Q: The target is a peptidase C2 calpain domain-containing protein from Tylenchomorpha, possibly just one domain of it: MWNIKVPYKKSQKEAGEWRGPTAAGCGNDAAKGGREAYFKNPVYHIALEDGSDDNCLLVDLRGPKEYSVGFDLVQVSSFRNRPFERKDSGAFRPGFTFLQLDQVPGGVYALRPMTFVSGQEGPFIIRVQCSCNFSIKKIQ

The starting design is a 72-residue minibinder: QSDEIFVRPYLNNAEYYVEELGAGRISLAAFEAFRDHVRDSARANADFPDFARRLREIYRAMEASPVYRRAQ

The two are predicted to dock like this:
């Protein structure tokens, strides 16, 4: 890996929860809504302010240690139509997972926190750190 | 709907379980439980044949992994 890491300038935590219909899992349980369940999870928008298209972004997710947790990240828009392929946090891990990226274009990104197993309720904390200013907002 | 959204959790976790088994951080029983869940999910999703095929490939890769074969 040859990229020079840019120091993070902003860090923000966002608390949320999986509850009732939003404790939906990753869409792997046919008895609990199957693939449609994926779309019912909470979703947050991370809006990176315009400026650089070479941002460093760290997202982490912390939830109950009994749950395997994960998330994905999808570009909603970019200021200069820079491409961004869908990313995820890798394996769903007990209680904590993260995704670290460089060369992130300015724009808006959708973050979907999930558990691997459908129906697991409880609180979670998202932390976002970025080399540019940003906001985070729950949209569902 | 893209099958990749639904296959990737199984791919990522299959790789994770192989790593954890090889490091001795999970039991053989825990590995086999996840492997069997992949098989059961493929069976439950027969209406999505490409998805089911990809899950069967993941199942077979877990069975064929050198880490698993040595742990038996």
């Amino acid at each position: 890996m040859w990229n020079i890491k840019v120091p993070y300038k902003k860090s923000q935590k966002e608390a949320g929860e999986w509850r009732g219909p939003t404790a939906a899992g990753c869409g792997n349980d046919a008895a609990k809504g199957g693939r449609e369940a994926y779309f019912k999870n909470p979703v947050y928008h991370i809006a990176l302010e315009d400026g650089s298209d070479d941002n460093c972004l760290l997202v982490d997710l912390r939830g109950p240690k009994e749950y395997s947790v994960g998330f994905d990240l999808v570009q909603v828009s970019s200021f200069r139509n820079r491409p961004f392929e869908r990313k995820d946090s890798g394996a769903f891990r007990p209680g904590f997972t993260f995704l670290q990226l460089d060369q992130v274009p300015g724009g808006v990104y959708a973050l979907r926190p999930m558990t691997f197993v459908s129906g697991q309720e409880g609180p979670f904390i998202i932390r976002v750190q970025c080399s540019c200013n940003f906001s985070i907002k729950k949209i569902q | 709907q893209s099958d990749e959204i639904f296959v990737r959790p199984y791919l990522n976790n299959a790789e994770y379980y192989v790593e954890e088994l090889g490091a001795g951080r999970i039991s053989l029983a825990a590995f086999e439980a996840f492997r069997d869940h992949v098989r059961d999910s493929a069976r439950a999703n027969a209406d999505f044949p490409d998805f089911a095929r990809r899950l069967r490939e993941i199942y077979r890769a877990m069975e064929a992994s050198p880490v698993y074969r040595r742990a038996q």

How does it sit?

A: Structures and outcomes here are computed, so every statement about binding rests on a prediction of the interface rather than a measurement. The binder lays its first helix across a site made mostly of target loops, plus the helical residues R35 and Y38. Binder F34 and H37, in the second helix, meet target F116, while binder F48 and F51 lie against target R35. Each round is judged against the incumbent, the best design so far.

Q: The first swap is I5→P. In the binder's first helix, I5 rests against target Y38 and R86. What happens?

A: A large predicted loss, with no dependable binding pose. Proline lacks a backbone NH and may distort the helix as well as removing isoleucine's bulk.

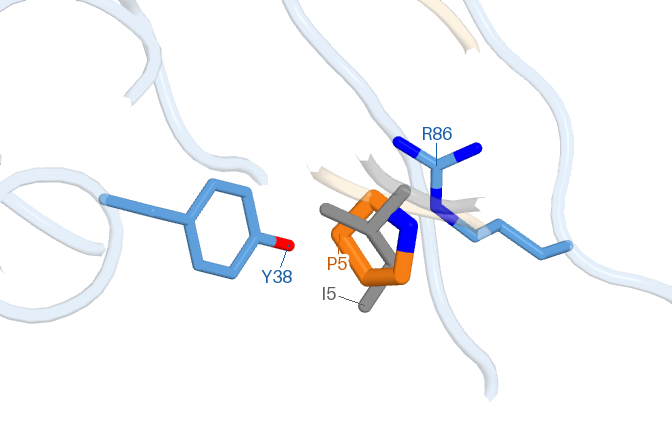
I5→P beside target Y38 and R86, with the old side chain gray, the new one orange and target residues blue. In every panel, a dashed line is a polar contact in that particular model; the discussion ignores those that don't recur across predictions.

Q: What about H37→N, where the histidine leans on target F116?

A: That brings a predicted gain and becomes the incumbent. N37 only grazes F116, and binder Q1 loses its contact with target F39. The contacts don't explain the improvement, though a smaller side chain may ease crowding.

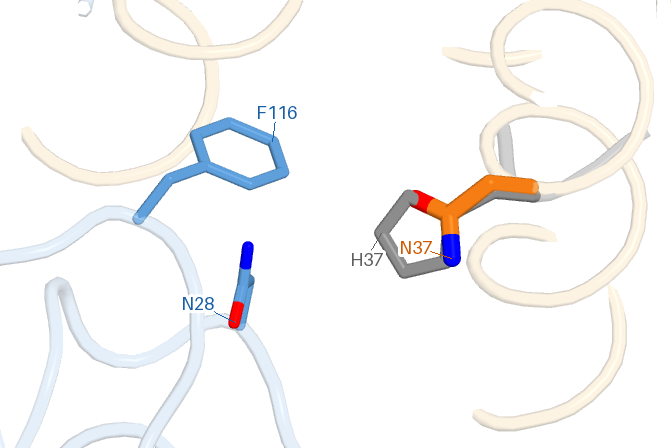
H37→N near target N28 and F116.

Q: Binder P9 nestles among target C26, F92 and F116. How does P9→K fare?

A: The predicted loss is large. Lysine keeps C26 and F92, reaches target Y38 and M114 and forms a salt bridge with D72, but leaves F116. Binder N12 picks up target A91, and F48 comes off R35. A compact ring probably suits this nonpolar hollow better than a long, charged chain, even one that finds a partner.

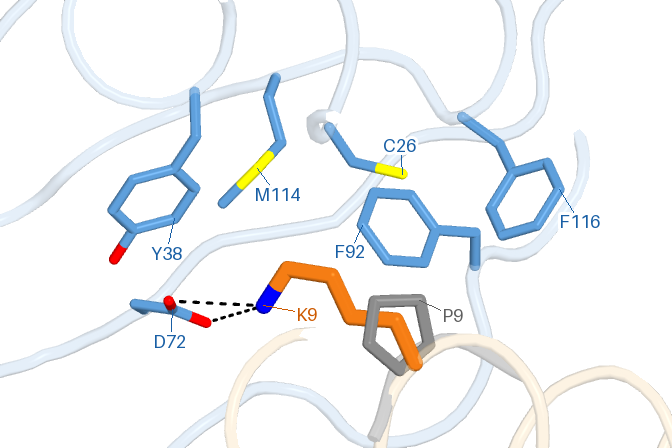
P9→K among target C26, Y38, D72, F92, M114 and F116.

Q: Next along the helix, Y10 lies against target N28 and F116. And Y10→L?

A: It gives a large predicted loss, and the binder cannot be placed reliably. Leucine is shorter and has neither ring nor hydroxyl, so it may be unable to cover the same surface.

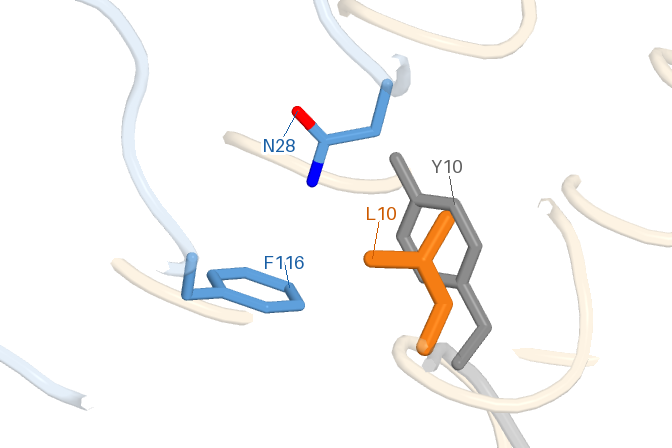
Y10→L with target N28 and F116.

Q: What does I5→T do to the spot by target Y38 and R86?

A: No trustworthy pose emerges, a large predicted loss. Threonine branches like isoleucine but is smaller and polar, likely a poor match for the tyrosine ring.

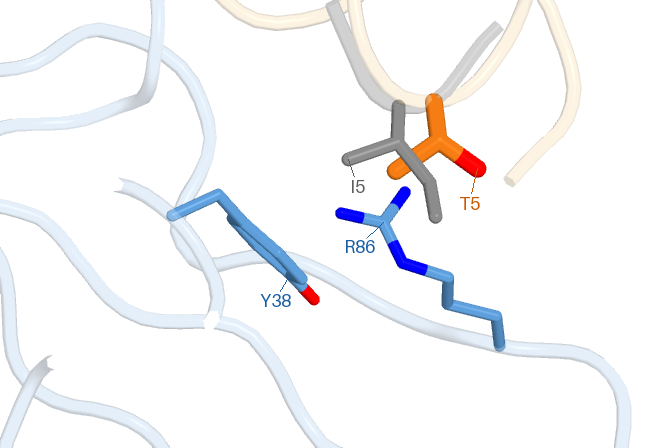
I5→T overlaid on the incumbent's pose, by target Y38 and R86.

Q: Suppose Y10→R replaces the tyrosine touching target N28 and F116.

A: A predicted loss follows, milder than with leucine. Arginine contacts N28 and hydrogen-bonds to its backbone, but gives up F116. Binder N12 again gains target A91, while F48 leaves R35. The hydrogen bond may partly offset the missing ring.

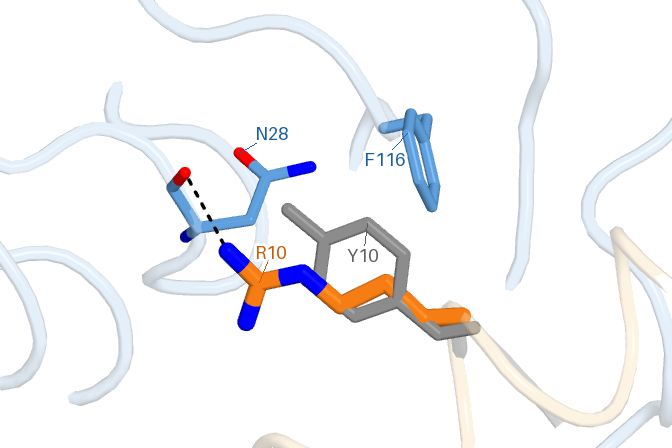
Y10→R next to target N28 and F116.

Q: How about I5→V, again at the contact with target Y38 and R86?

A: This is a predicted loss, though smaller than with proline or threonine. Valine keeps both partners, and binder Q1 regains target F39. Staying nonpolar seems to help, but with a carbon fewer it probably fills the space less well.

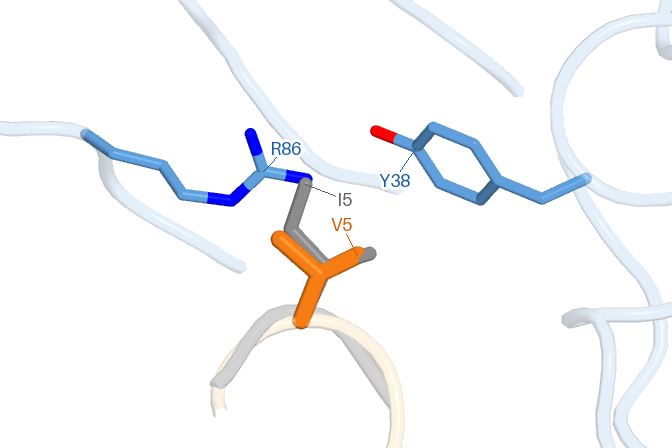
I5→V against target Y38 and R86.

Q: Binder N12 hydrogen-bonds to target D88 and the backbone of G90, and also rests on G90. What comes of N12→D?

A: A large predicted loss, leaving the pose uncertain. Aspartate cannot donate hydrogen bonds as the amide does, and its negative charge would likely be repelled by D88.

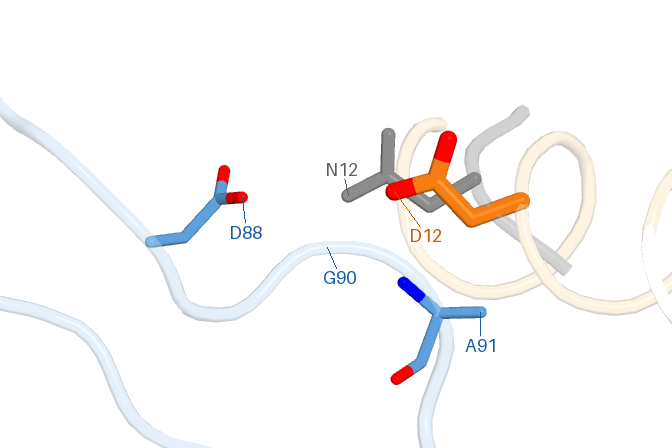
N12→D near target D88, G90 and A91.

Q: F6, in the binder's first helix, sits against target G27, R35 and Y38. What is the result of F6→L?

A: The prediction is a large loss, with no reliable placement. A flat ring can lie close over glycine and against arginine and tyrosine, which branched leucine probably cannot imitate.

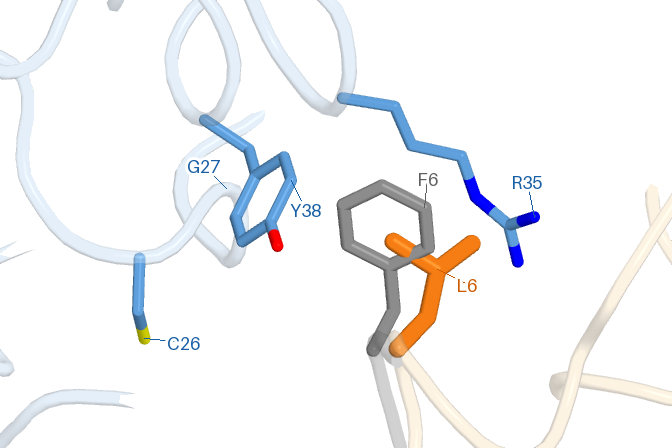
F6→L overlaid on the incumbent's pose, with target C26, G27, R35 and Y38.

Q: Binder D3 forms a salt bridge with target R35. Does D3→E change anything?

A: Yes, it registers a predicted loss. Glutamate keeps the bridge, so the contacts offer no explanation. Its longer, more flexible chain may cost more to hold in place.

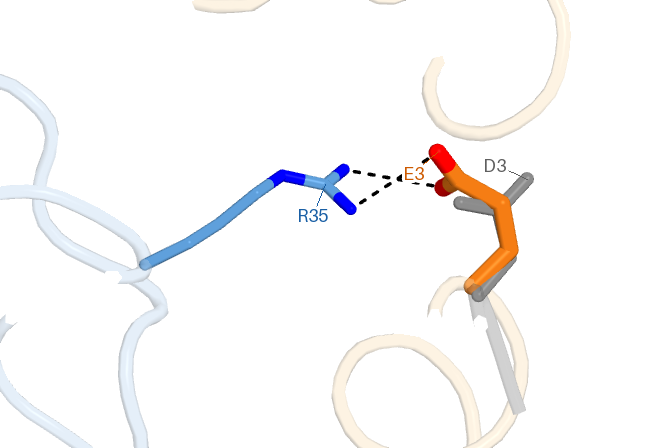
D3→E facing target R35.

Q: In a binder loop, F48 also lies on target R35. What about F48→Y?

A: The prediction is essentially unchanged, and the incumbent stays. Tyrosine rests on R35 too, and its hydroxyl appears to add nothing.

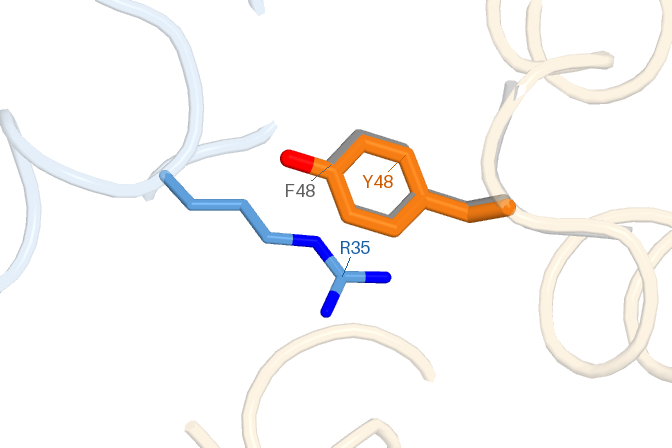
F48→Y beside target R35.

Q: Binder N13 touches target A91, F92 and F116 and hydrogen-bonds to the F92 backbone. How does N13→D turn out?

A: As a large predicted loss, without a credible pose. The shape is nearly the same, but aspartate loses the amide donor and would probably bury a charge among nonpolar neighbours.

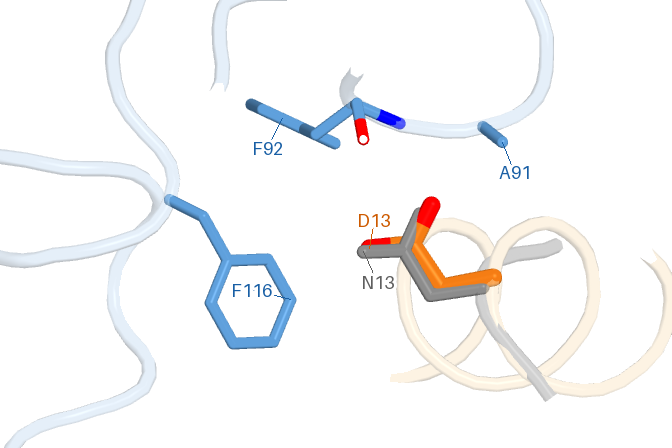
N13→D overlaid on the incumbent's pose, among target A91, F92 and F116.

Q: In the incumbent's third helix, F51 only brushes target R35. And F51→Y?

A: A predicted gain, so it joins N37 in the incumbent. Tyrosine's contact with R35 is just as faint, leaving the cause unclear. A hydroxyl may simply suit this position at the interface's edge.

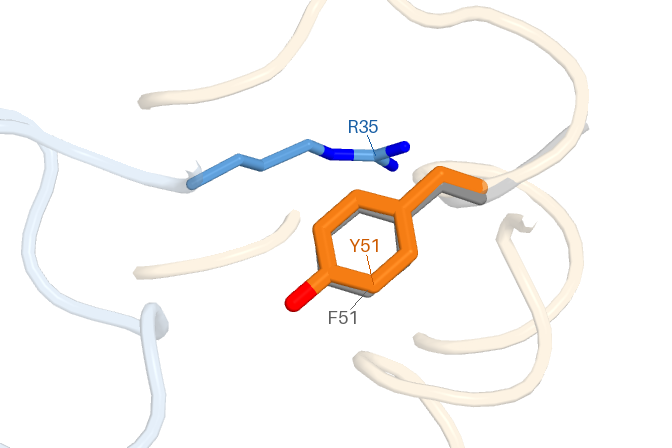
F51→Y near target R35.

Q: What if F48→R replaces the loop's ring on target R35?

A: The design makes a predicted gain, and R48 is carried forward with N37 and Y51. It lies against R35 despite their like charges, while binder N12 loses its hydrogen bond to the target G90 backbone. Arginines can stack, and binder D3 may temper the repulsion, but the contacts alone don't account for the gain.

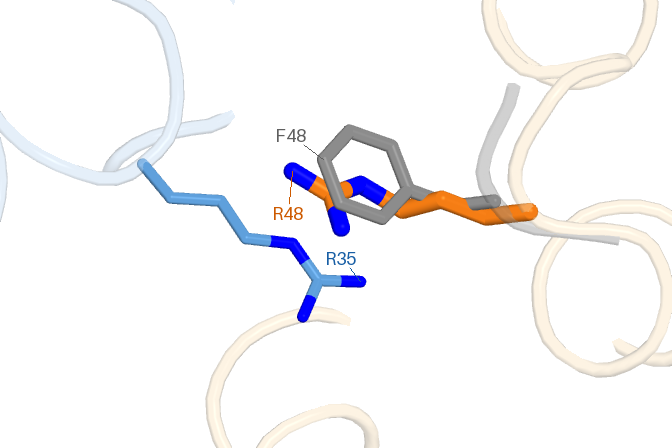
F48→R alongside target R35.

Q: On this incumbent, how does F6→L fare, replacing the ring against target G27, R35 and Y38?

A: Once more there is a large predicted loss and no dependable pose. The swaps at 48 and 51 apparently cannot make up for that ring.

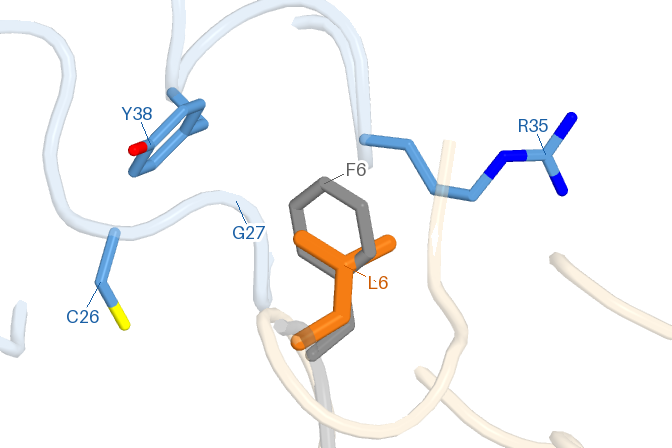
F6→L with target C26, G27, R35 and Y38.

Q: And Y10→M, where tyrosine meets target N28 and F116?

A: A large loss is predicted. Methionine reaches both partners and binder Y51 settles onto target R35, but binder P9 slips off F116. Together with leucine and arginine, this suggests that nonpolar contact is not enough: the position may want both a broad flat surface and a polar tip.

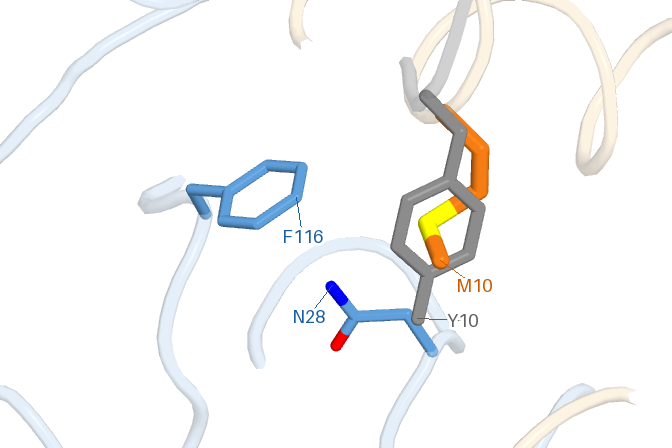
Y10→M by target N28 and F116.

Q: What does I5→W do in place of the isoleucine on target Y38 and R86?

A: It produces a large predicted loss. Tryptophan keeps R86 but trades Y38 for target V74, probably because it is too bulky for the original space. With the smaller replacements also losing, the fit looks size-specific.

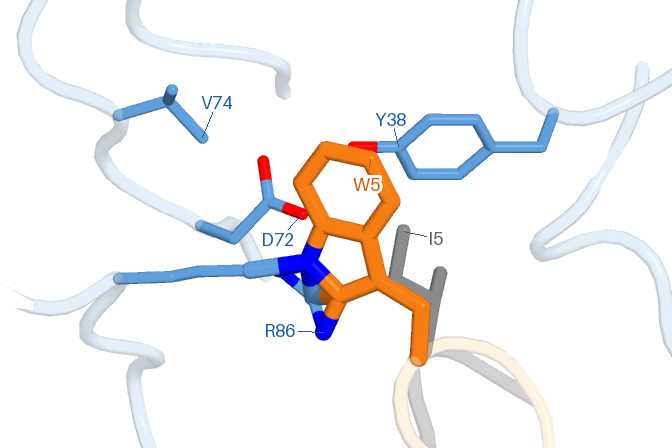
I5→W among target Y38, D72, V74 and R86.

Q: What about F6→V, at the contact with target G27, R35 and Y38?

A: The binder has no convincing pose, and the predicted loss is large. Valine offers even less surface than leucine, consistent with a need for the ring.

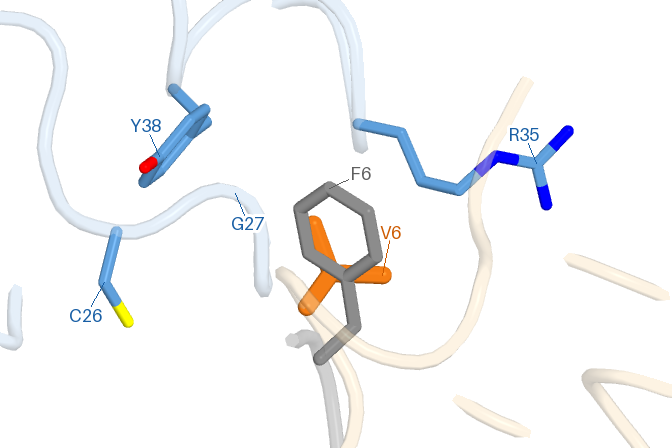
F6→V near target C26, G27, R35 and Y38.

Q: Which design comes out best overall?

A: The one carrying H37→N + F48→R + F51→Y, a large predicted gain over the start with a confidently modelled interface. Its sequence is: QSDEIFVRPYLNNAEYYVEELGAGRISLAAFEAFRDNVRDSARANADRPDYARRLREIYRAMEASPVYRRAQ

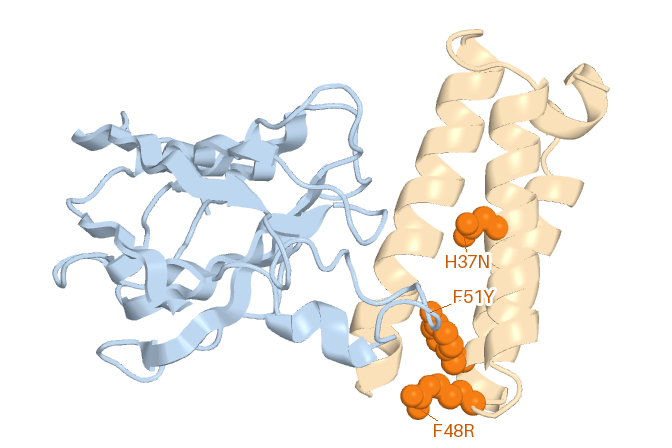
The whole final complex, with the target pale blue, the binder pale orange and side chains that differ from the start as orange spheres.

Q: So what does this target want from a binder?

A: The predictions favor keeping the face of the first helix intact. That means a medium, branched, nonpolar I5 against target Y38 and R86, an aromatic F6 over G27, R35 and Y38, a compact P9 among C26, F92 and F116, and Y10 spanning N28 and F116. They favor neutral amides at binder 12 and 13, hydrogen-bonding to target D88 and the F92 backbone, and a short acid at 3 for target R35. Binder R8 pairs with target D88, Y16 rests on A91 and R93, and F34 on F116, though those positions go untested.

The predicted gains lie outside that helix, with more polar side chains at binder 37, 48 and 51, for reasons the contacts leave open. The swaps to avoid, by these predictions, are those that put acids at 12 or 13 or lysine at 9, remove the rings at 6 or 10, lengthen the acid at 3, or make position 5 smaller, polar or much bulkier.